# Changing a nanobody's interface with demethylmenaquinone methyltransferase

The starting design is a nanobody (VHH) that lays its three CDR loops and one framework face against demethylmenaquinone methyltransferase from Staphylococcaceae. All structures and binding effects here are computed, not measured.

Target sequence: MQTENRIQTIFNSISDDYDHMNDIISFNQHTIWRNRTNREIFVKPGHQVLDLCCGTGDWTIQLAKNAGADITGLDFSENMLKVAREKTADIENITLVQGDATELPYDNNAFDIITIGFGLRNLPDYEKAVKEFYRVLKPGGQLVILETSNPENALINYGFNIYFGKIMPFLGEKITGSGQEYAWLYESTSNFLSKAELKSMMHTNGYINIKVIPHTFGTAATHIGYKPLEAAM

Starting binder: EVKLVESGGGLVQPGGSLRLSCAASGFTISRFILGWYRQTPGKQRDLVADIDKDGSAAYGDSVKGRFTISRDNTKNTVYLQMNSLKPEDTAVYYCAAIFPSPFNFIYWGQGTQVTVSS

Predicted structure:
Amino acid sequence: MQTENRIQTIFNSISDDYDHMNDIISFNQHTIWRNRTNREIFVKPGHQVLDLCCGTGDWTIQLAKNAGADITGLDFSENMLKVAREKTADIENITLVQGDATELPYDNNAFDIITIGFGLRNLPDYEKAVKEFYRVLKPGGQLVILETSNPENALINYGFNIYFGKIMPFLGEKITGSGQEYAWLYESTSNFLSKAELKSMMHTNGYINIKVIPHTFGTAATHIGYKPLEAAM
Amino acid sequence: EVKLVESGGGLVQPGGSLRLSCAASGFTISRFILGWYRQTPGKQRDLVADIDKDGSAAYGDSVKGRFTISRDNTKNTVYLQMNSLKPEDTAVYYCAAIFPSPFNFIYWGQGTQVTVSS
Repeated sequence: MQTENRIQTIFNSISDDYDHMNDIISFNQHTIWRNRTNREIFVKPGHQVLDLCCGTGDWTIQLAKNAGADITGLDFSENMLKVAREKTADIENITLVQGDATELPYDNNAFDIITIGFGLRNLPDYEKAVKEFYRVLKPGGQLVILETSNPENALINYGFNIYFGKIMPFLGEKITGSGQEYAWLYESTSNFLSKAELKSMMHTNGYINIKVIPHTFGTAATHIGYKPLEAAM
Repeated sequence: EVKLVESGGGLVQPGGSLRLSCAASGFTISRFILGWYRQTPGKQRDLVADIDKDGSAAYGDSVKGRFTISRDNTKNTVYLQMNSLKPEDTAVYYCAAIFPSPFNFIYWGQGTQVTVSS
């Protein structure tokens, strides 16, 4: 009885830490990674910026803080965009569009910067998507991909697979009810391109000056590439 | 194992009706946005309809007024009632489950063929 009450008190304390851990892995980590990624994006007045798979608009809002630029957020789900529209109602330089990132409703050379945060792994055809991004980028334009990834180190990856493939889904279900969401995150990350494979795919599709920035032991990465200037081609 | 299995597709005459079902297994749909998308050969997947966890639905312009999306969380299933079918509705119809989070969790079904012809 007293031991059971003490165990319950400890579990409640761990439960608060798990909510914080959720923030670190699900929300705080993505915020930290996005903030680090934003340091590589130099939005200027007059820029046209396309934020793909924008969801409820978190990155779109951050990009829109660069006054004088026009930010377009695009997402597959109209219900996600309903939330984004509510959040962005008072932000004049944001436009939200329902669409398919693999076949964009824009002319060639329309955007200075394209961002995609945690969306590419969910698209049915990564290479078609990356080609489509290239088409709508202006010469000299920047592509920025932020995505979850598998660590390169074999021992770290083994531990990652056990923790995120088994332990986190179990704990997430018991504490936050998010077990299936973590299991999906793990599964889709495990099936996605390696950091090197994504870099290679960008290179074969015409991007230059490709930079890969690993985050949090390689569990996420930012890939940056540029469309060549036509005069330099 | 997470699965979305579409059913109810087939051949139907113009003006006819079909009801698509998408049964989920390996997870519960209650916290997800569920959607129907369609694809014709050589084109992207178009939004047909999606429905939020509270039942709020959105539709593509070409199907508004003719199609109705619904969900039954107790049966772990999402439905698409398609009325007044037209030849341009011919496509493979895909079910999708989307969790609204910063990580954009999306899972796709295998698709079911709908053919509208006389």

Numbering runs sequentially along each chain, not by an antibody scheme. In CDR3, binder F103 nestles among target residues including H30, W33, F118 and L185. In CDR2, D50 hydrogen-bonds to the target's S77–N79 stretch. Framework residues Y37 and W108 rest on target F76, while CDR1 meets the target helix carrying Q180, E181 and W184.

## F32A, S56G and I106V

Binder F32 in CDR1 lies against target W184, S56 in CDR2 grazes target N79 and K82, and I106 in CDR3 touches target N122. With all three made smaller, predicted affinity rises, and this design becomes the running best.

A32 has no lasting contact, but the G56 backbone hydrogen-bonds to target N79, and V106 touches target F76 as well as N122. Less bulk may let the loops settle, though no single change can be credited.

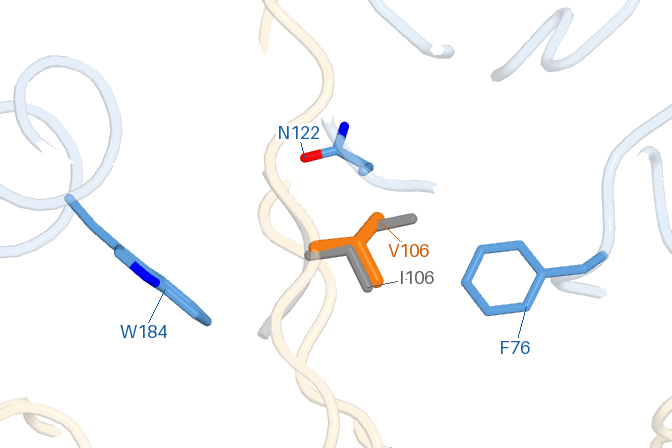
I106V, with the old side chain gray, the new one orange, and target F76, N122 and W184 blue. The close-ups each come from a single predicted structure, whose polar contacts are dashed; the text counts only contacts that most of the models share.

## R31Y and F103N

In the running best, R31 of CDR1 touches target Y18, and F103 occupies its largely aromatic pocket. With R31Y and F103N, the binder is predicted to bind far less avidly.

No reliable pose emerges. Small, polar asparagine probably replaces the buried ring poorly, although R31Y may contribute.

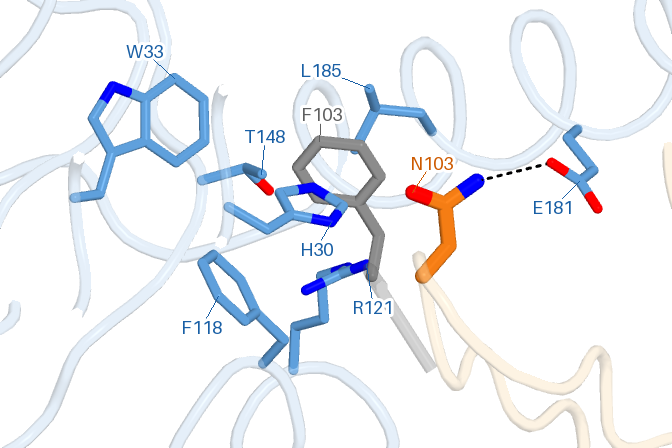
F103N among target H30, W33, F118 and L185.

## F27W, R31Y and N104W

Binder F27 and R31 touch target Q180 and Y18 respectively, and the backbone of N104 in CDR3 bonds to target N122. Following these changes, the modelled complex is far less stable.

The binder cannot be placed with confidence, so crowding by the larger rings is only a guess.

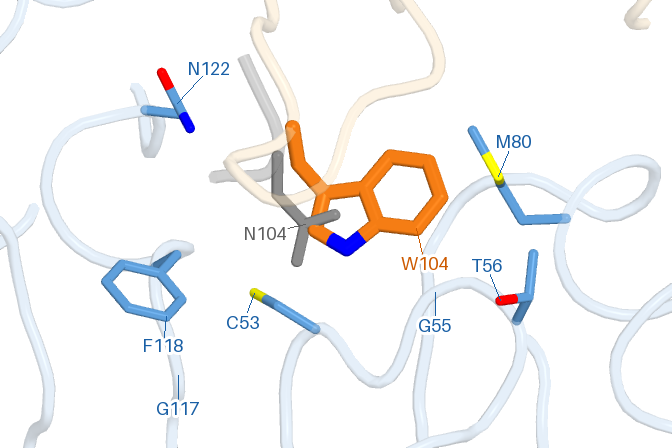
N104W near target C53, F118 and N122.

## D50N

Binder D50 hydrogen-bonds to target S77 and N79 and to the backbone of E78 and N79. With asparagine in its place, predicted affinity falls sharply.

No dependable pose remains. Asparagine has nearly the same shape, but it is neutral and trades an accepting oxygen for a donor group, so this site probably needs the carboxylate.

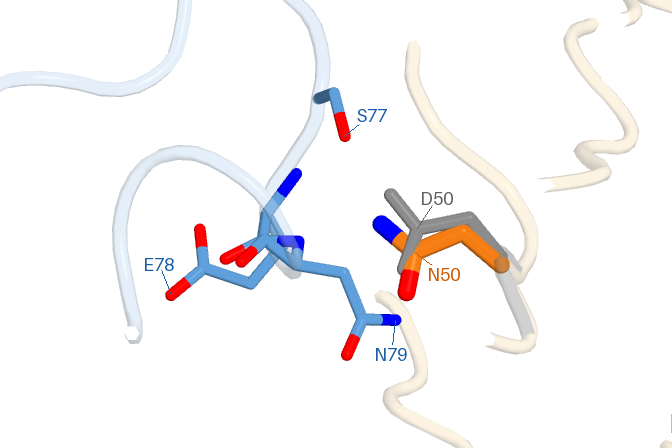
D50N laid onto the earlier pose, beside target S77, E78 and N79.

## I33R, A97V and F99Y

I33 in CDR1 rests on target N79 and M80. In CDR3, A97 has no regular partner and F99 meets target E181. With these changes, the binder is expected to bind much less avidly.

Its placement is uncertain. Burying arginine's charge beside methionine could be costly, but the three effects cannot be separated.

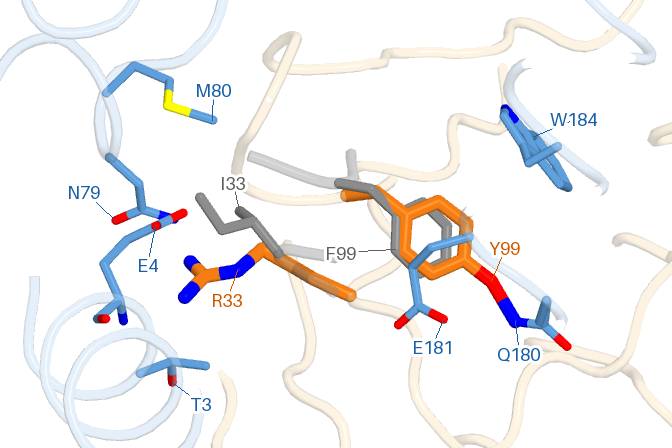
F99Y and I33R with target N79, M80, E181 and W184.

## R31Q and V106L

Binder R31 touches target Y18, while V106 sits against target F76 and N122. Following R31Q and V106L, the computed complex is much less stable.

Q31 finds no steady partner. L106 keeps valine's contacts, but binder I98 leaves target F76 and binder F105 leaves target W184, while other contacts form. Either the lost charge or leucine's extra bulk may be responsible.

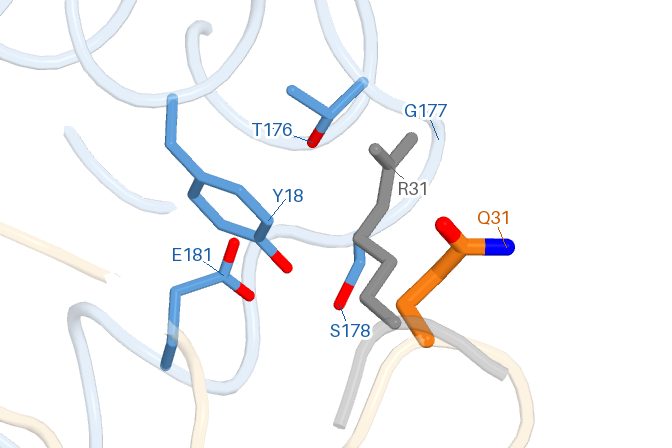
R31Q near target Y18, S178 and E181.

## R31F and D50S

Phenylalanine replaces the arginine beside target Y18, and serine replaces the aspartate bonded to target S77–N79. Predicted affinity drops steeply.

There is no trustworthy pose to inspect. Serine is probably too short and too neutral to sustain aspartate's network, though R31F may also matter.

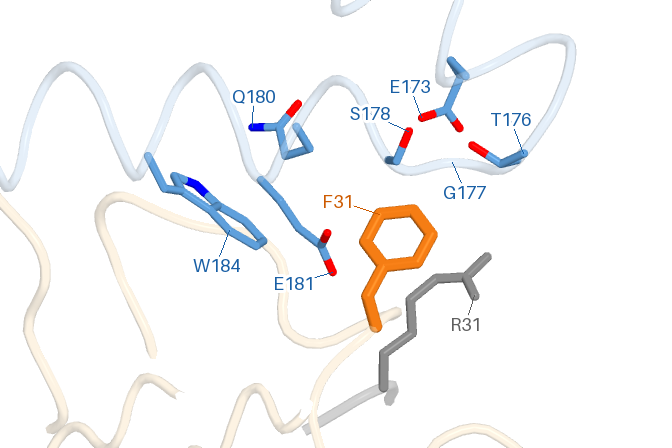
R31F near target T176, S178, E181 and W184.

## F105G

F105 in CDR3 presses against target W184 and L185. With F105G, the binder is predicted to bind more avidly, and the change is carried into the running best.

G105 only brushes target R121, N122 and W184. Elsewhere, binder T28 gains hydrogen bonds to target Q180, and binder D52 forms a salt bridge with target K82. The rigid ring may have kept other parts of the binder from seating well.

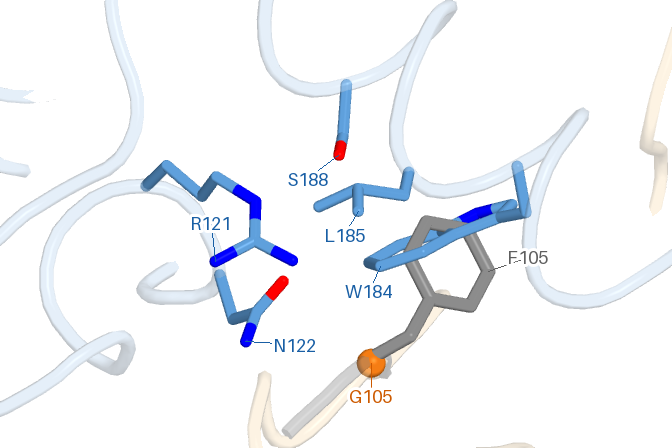
F105G with target R121, N122, W184 and L185.

## P102V

P102 in CDR3 leans on target F27 and H30. Following P102V, the modelled complex is less stable.

V102 holds neither contact, and binder T28 loses its side-chain hydrogen bond to target Q180. Proline's restricted backbone probably helps shape this turn.

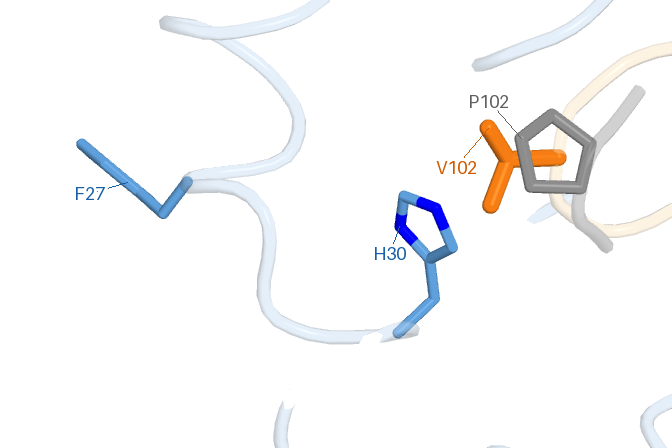
P102V beside target F27 and H30.

## F27Y, D50T and A57S

Binder F27 touches target Q180, D50 bonds to target S77–N79, and A57 in CDR2 has no consistent contact. With all three changed, predicted affinity is far lower.

The model settles on no clear pose. Loss of the carboxylate is the likeliest cause, given the result for D50N alone.

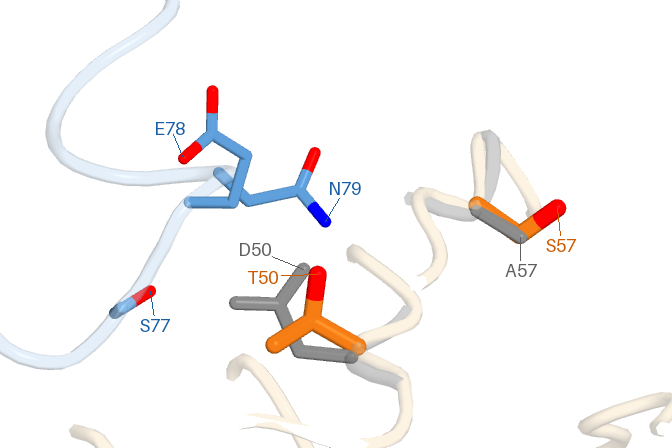
D50T and A57S laid onto the earlier pose, with target S77, E78 and N79.

## D50N on the G105 background

Binder D50 still bonds to target S77–N79 now that the running best carries G105. With D50N, the binder is expected to bind far less avidly.

Again no pose is convincing, which suggests that the gain from F105G cannot offset a disturbed polar network.

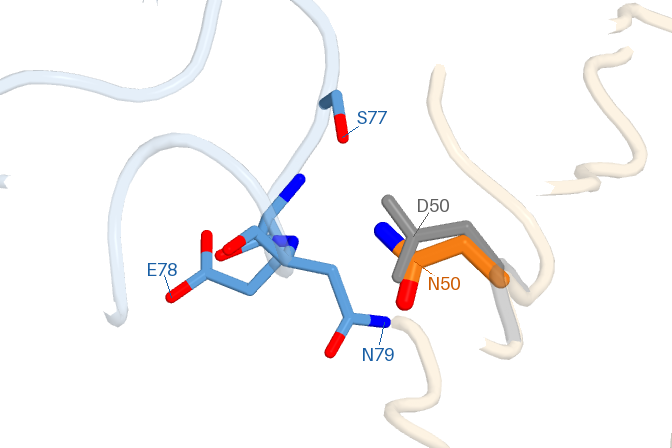
D50N overlaid on the earlier pose, next to target S77, E78 and N79.

## P102I and V106K

Binder P102 touches target F27 and H30. V106 touches target F76 and N122, and its backbone bonds to the latter. Following these changes, the predicted complex is far less stable.

I102 lies instead against target E181, Y182, W184 and L185, with a backbone bond to R121. K106 retains only target F76. CDR3 appears to have rearranged, and its new contacts apparently do not repay the cost.

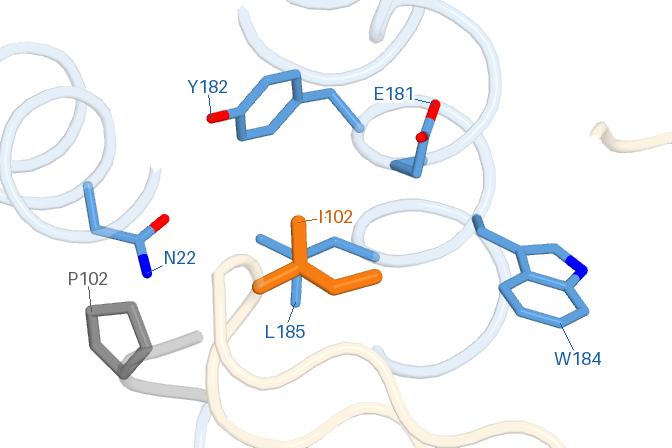
P102I with the old binder laid onto the new pose, near target E181, Y182, W184 and L185.

## D52N and G105L

D52 in CDR2 touches target N79 and pairs with target K82, while G105 scarcely reaches the target. With D52N and G105L, predicted affinity goes up, and both changes enter the running best.

N52 trades the salt bridge for a hydrogen bond to target N79, and L105 fits against target E181, W184 and L185. The backbones of binder G26 and A57 gain bonds to target W184 and K82 respectively. Leucine may fill space that phenylalanine fitted awkwardly, but its share of the gain is unknown.

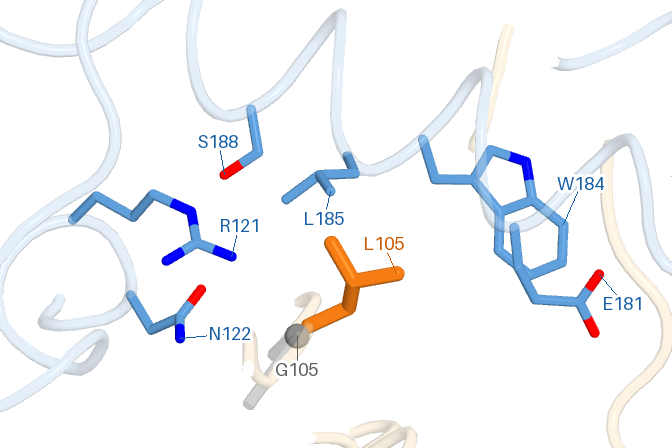
G105L with target E181, W184 and L185.

## P100Y and F103G

In CDR3, P100 rests on target M80, and F103 fills the pocket around target W33 and F118. With P100Y and F103G, the binder is predicted to bind much less avidly.

Y100 keeps target M80 and adds I14, but G103 merely skims the pocket. The emptied space is the probable cause, though the changes are not tested separately.

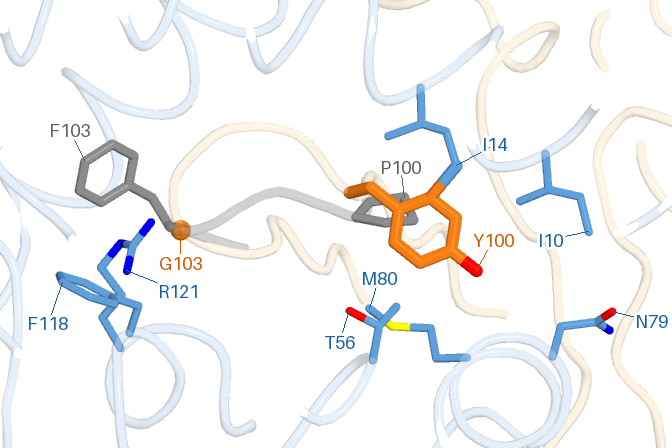
F103G and P100Y with target I14, M80, F118 and R121.

## D50K

Binder D50 retains its network with target S77–N79. Following D50K, the computed complex is much less stable.

No credible pose is found. Long, positive lysine donates hydrogen bonds where the target seems to require a compact acceptor.

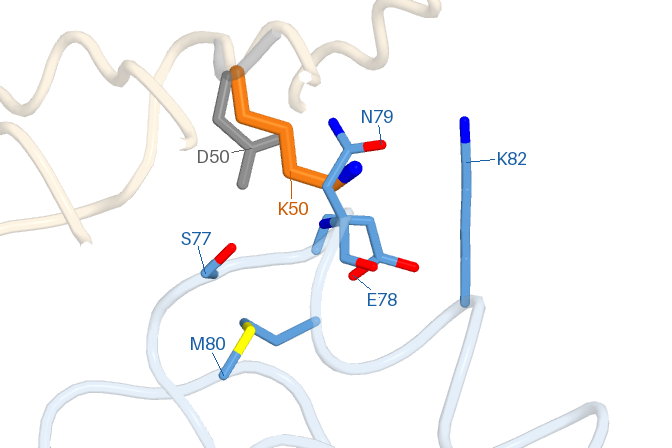
D50K laid onto the earlier pose, with target S77, E78, N79 and K82.

## R31G and P100L

Binder R31 now touches target S178 and forms a salt bridge with target E181, while P100 meets target M80. With both replaced, predicted affinity goes down.

L100 still reaches target M80, but G31 has no steady contact, and binder G26, G56 and A57 lose their backbone bonds to the target. The missing salt bridge and looser loops are both plausible causes.

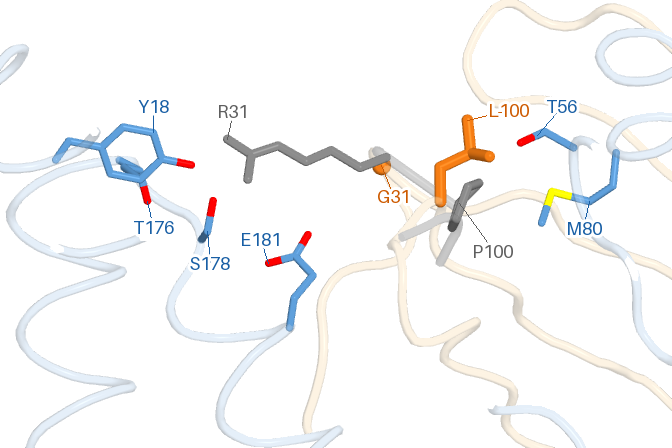
R31G and P100L with target M80, S178 and E181.

## P102N and N104I

Binder P102 touches target H30, and the N104 backbone bonds to target R121 and N122. With P102N and N104I, the binder is expected to bind far less avidly.

N102 hydrogen-bonds to target D23 and H30, and I104 keeps the backbone bonds, so the contacts do not explain the loss.

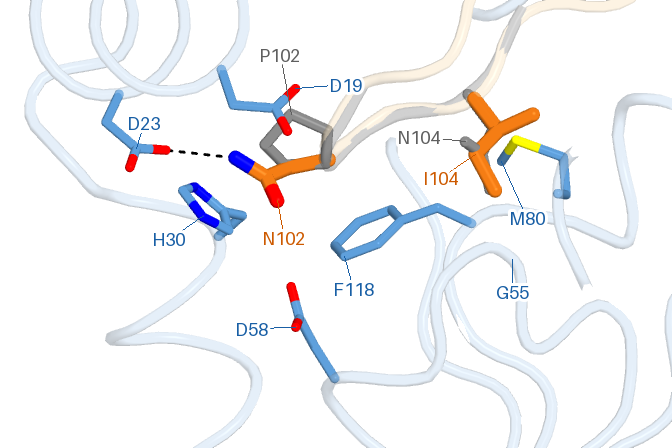
N104I and P102N near target D23, H30 and F118.

## What this target wants from a binder

The best design overall carries F32A, D52N, S56G, F105L and I106V. It is predicted to bind far better than the start, with a confidently modelled interface.

Final binder: EVKLVESGGGLVQPGGSLRLSCAASGFTISRAILGWYRQTPGKQRDLVADINKDGGAAYGDSVKGRFTISRDNTKNTVYLQMNSLKPEDTAVYYCAAIFPSPFNLVYWGQGTQVTVSS

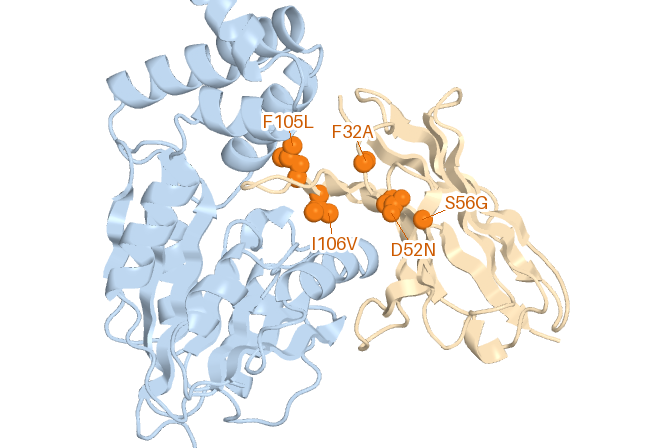
The whole final complex, with the target pale blue, the binder pale orange and the side chains that differ from the start as orange spheres.

The predictions favor aspartate at binder position 50, facing target S77–N79, and phenylalanine at 103, in the pocket lined by target H30, W33, F118 and L185. The evidence is firmest for D50, since F103 is only ever changed alongside another residue. They also favor proline at 102 and, less certainly, arginine at 31. Binder Y37 and W108 cover target F76, though neither is varied.

Around these anchors, the favored design uses modest side chains: alanine at 32, asparagine at 52, glycine at 56, leucine at 105 and valine at 106. The predictions argue against neutralizing or reversing the charge at 50, shrinking 103, replacing the proline at 102, or keeping phenylalanine at 105.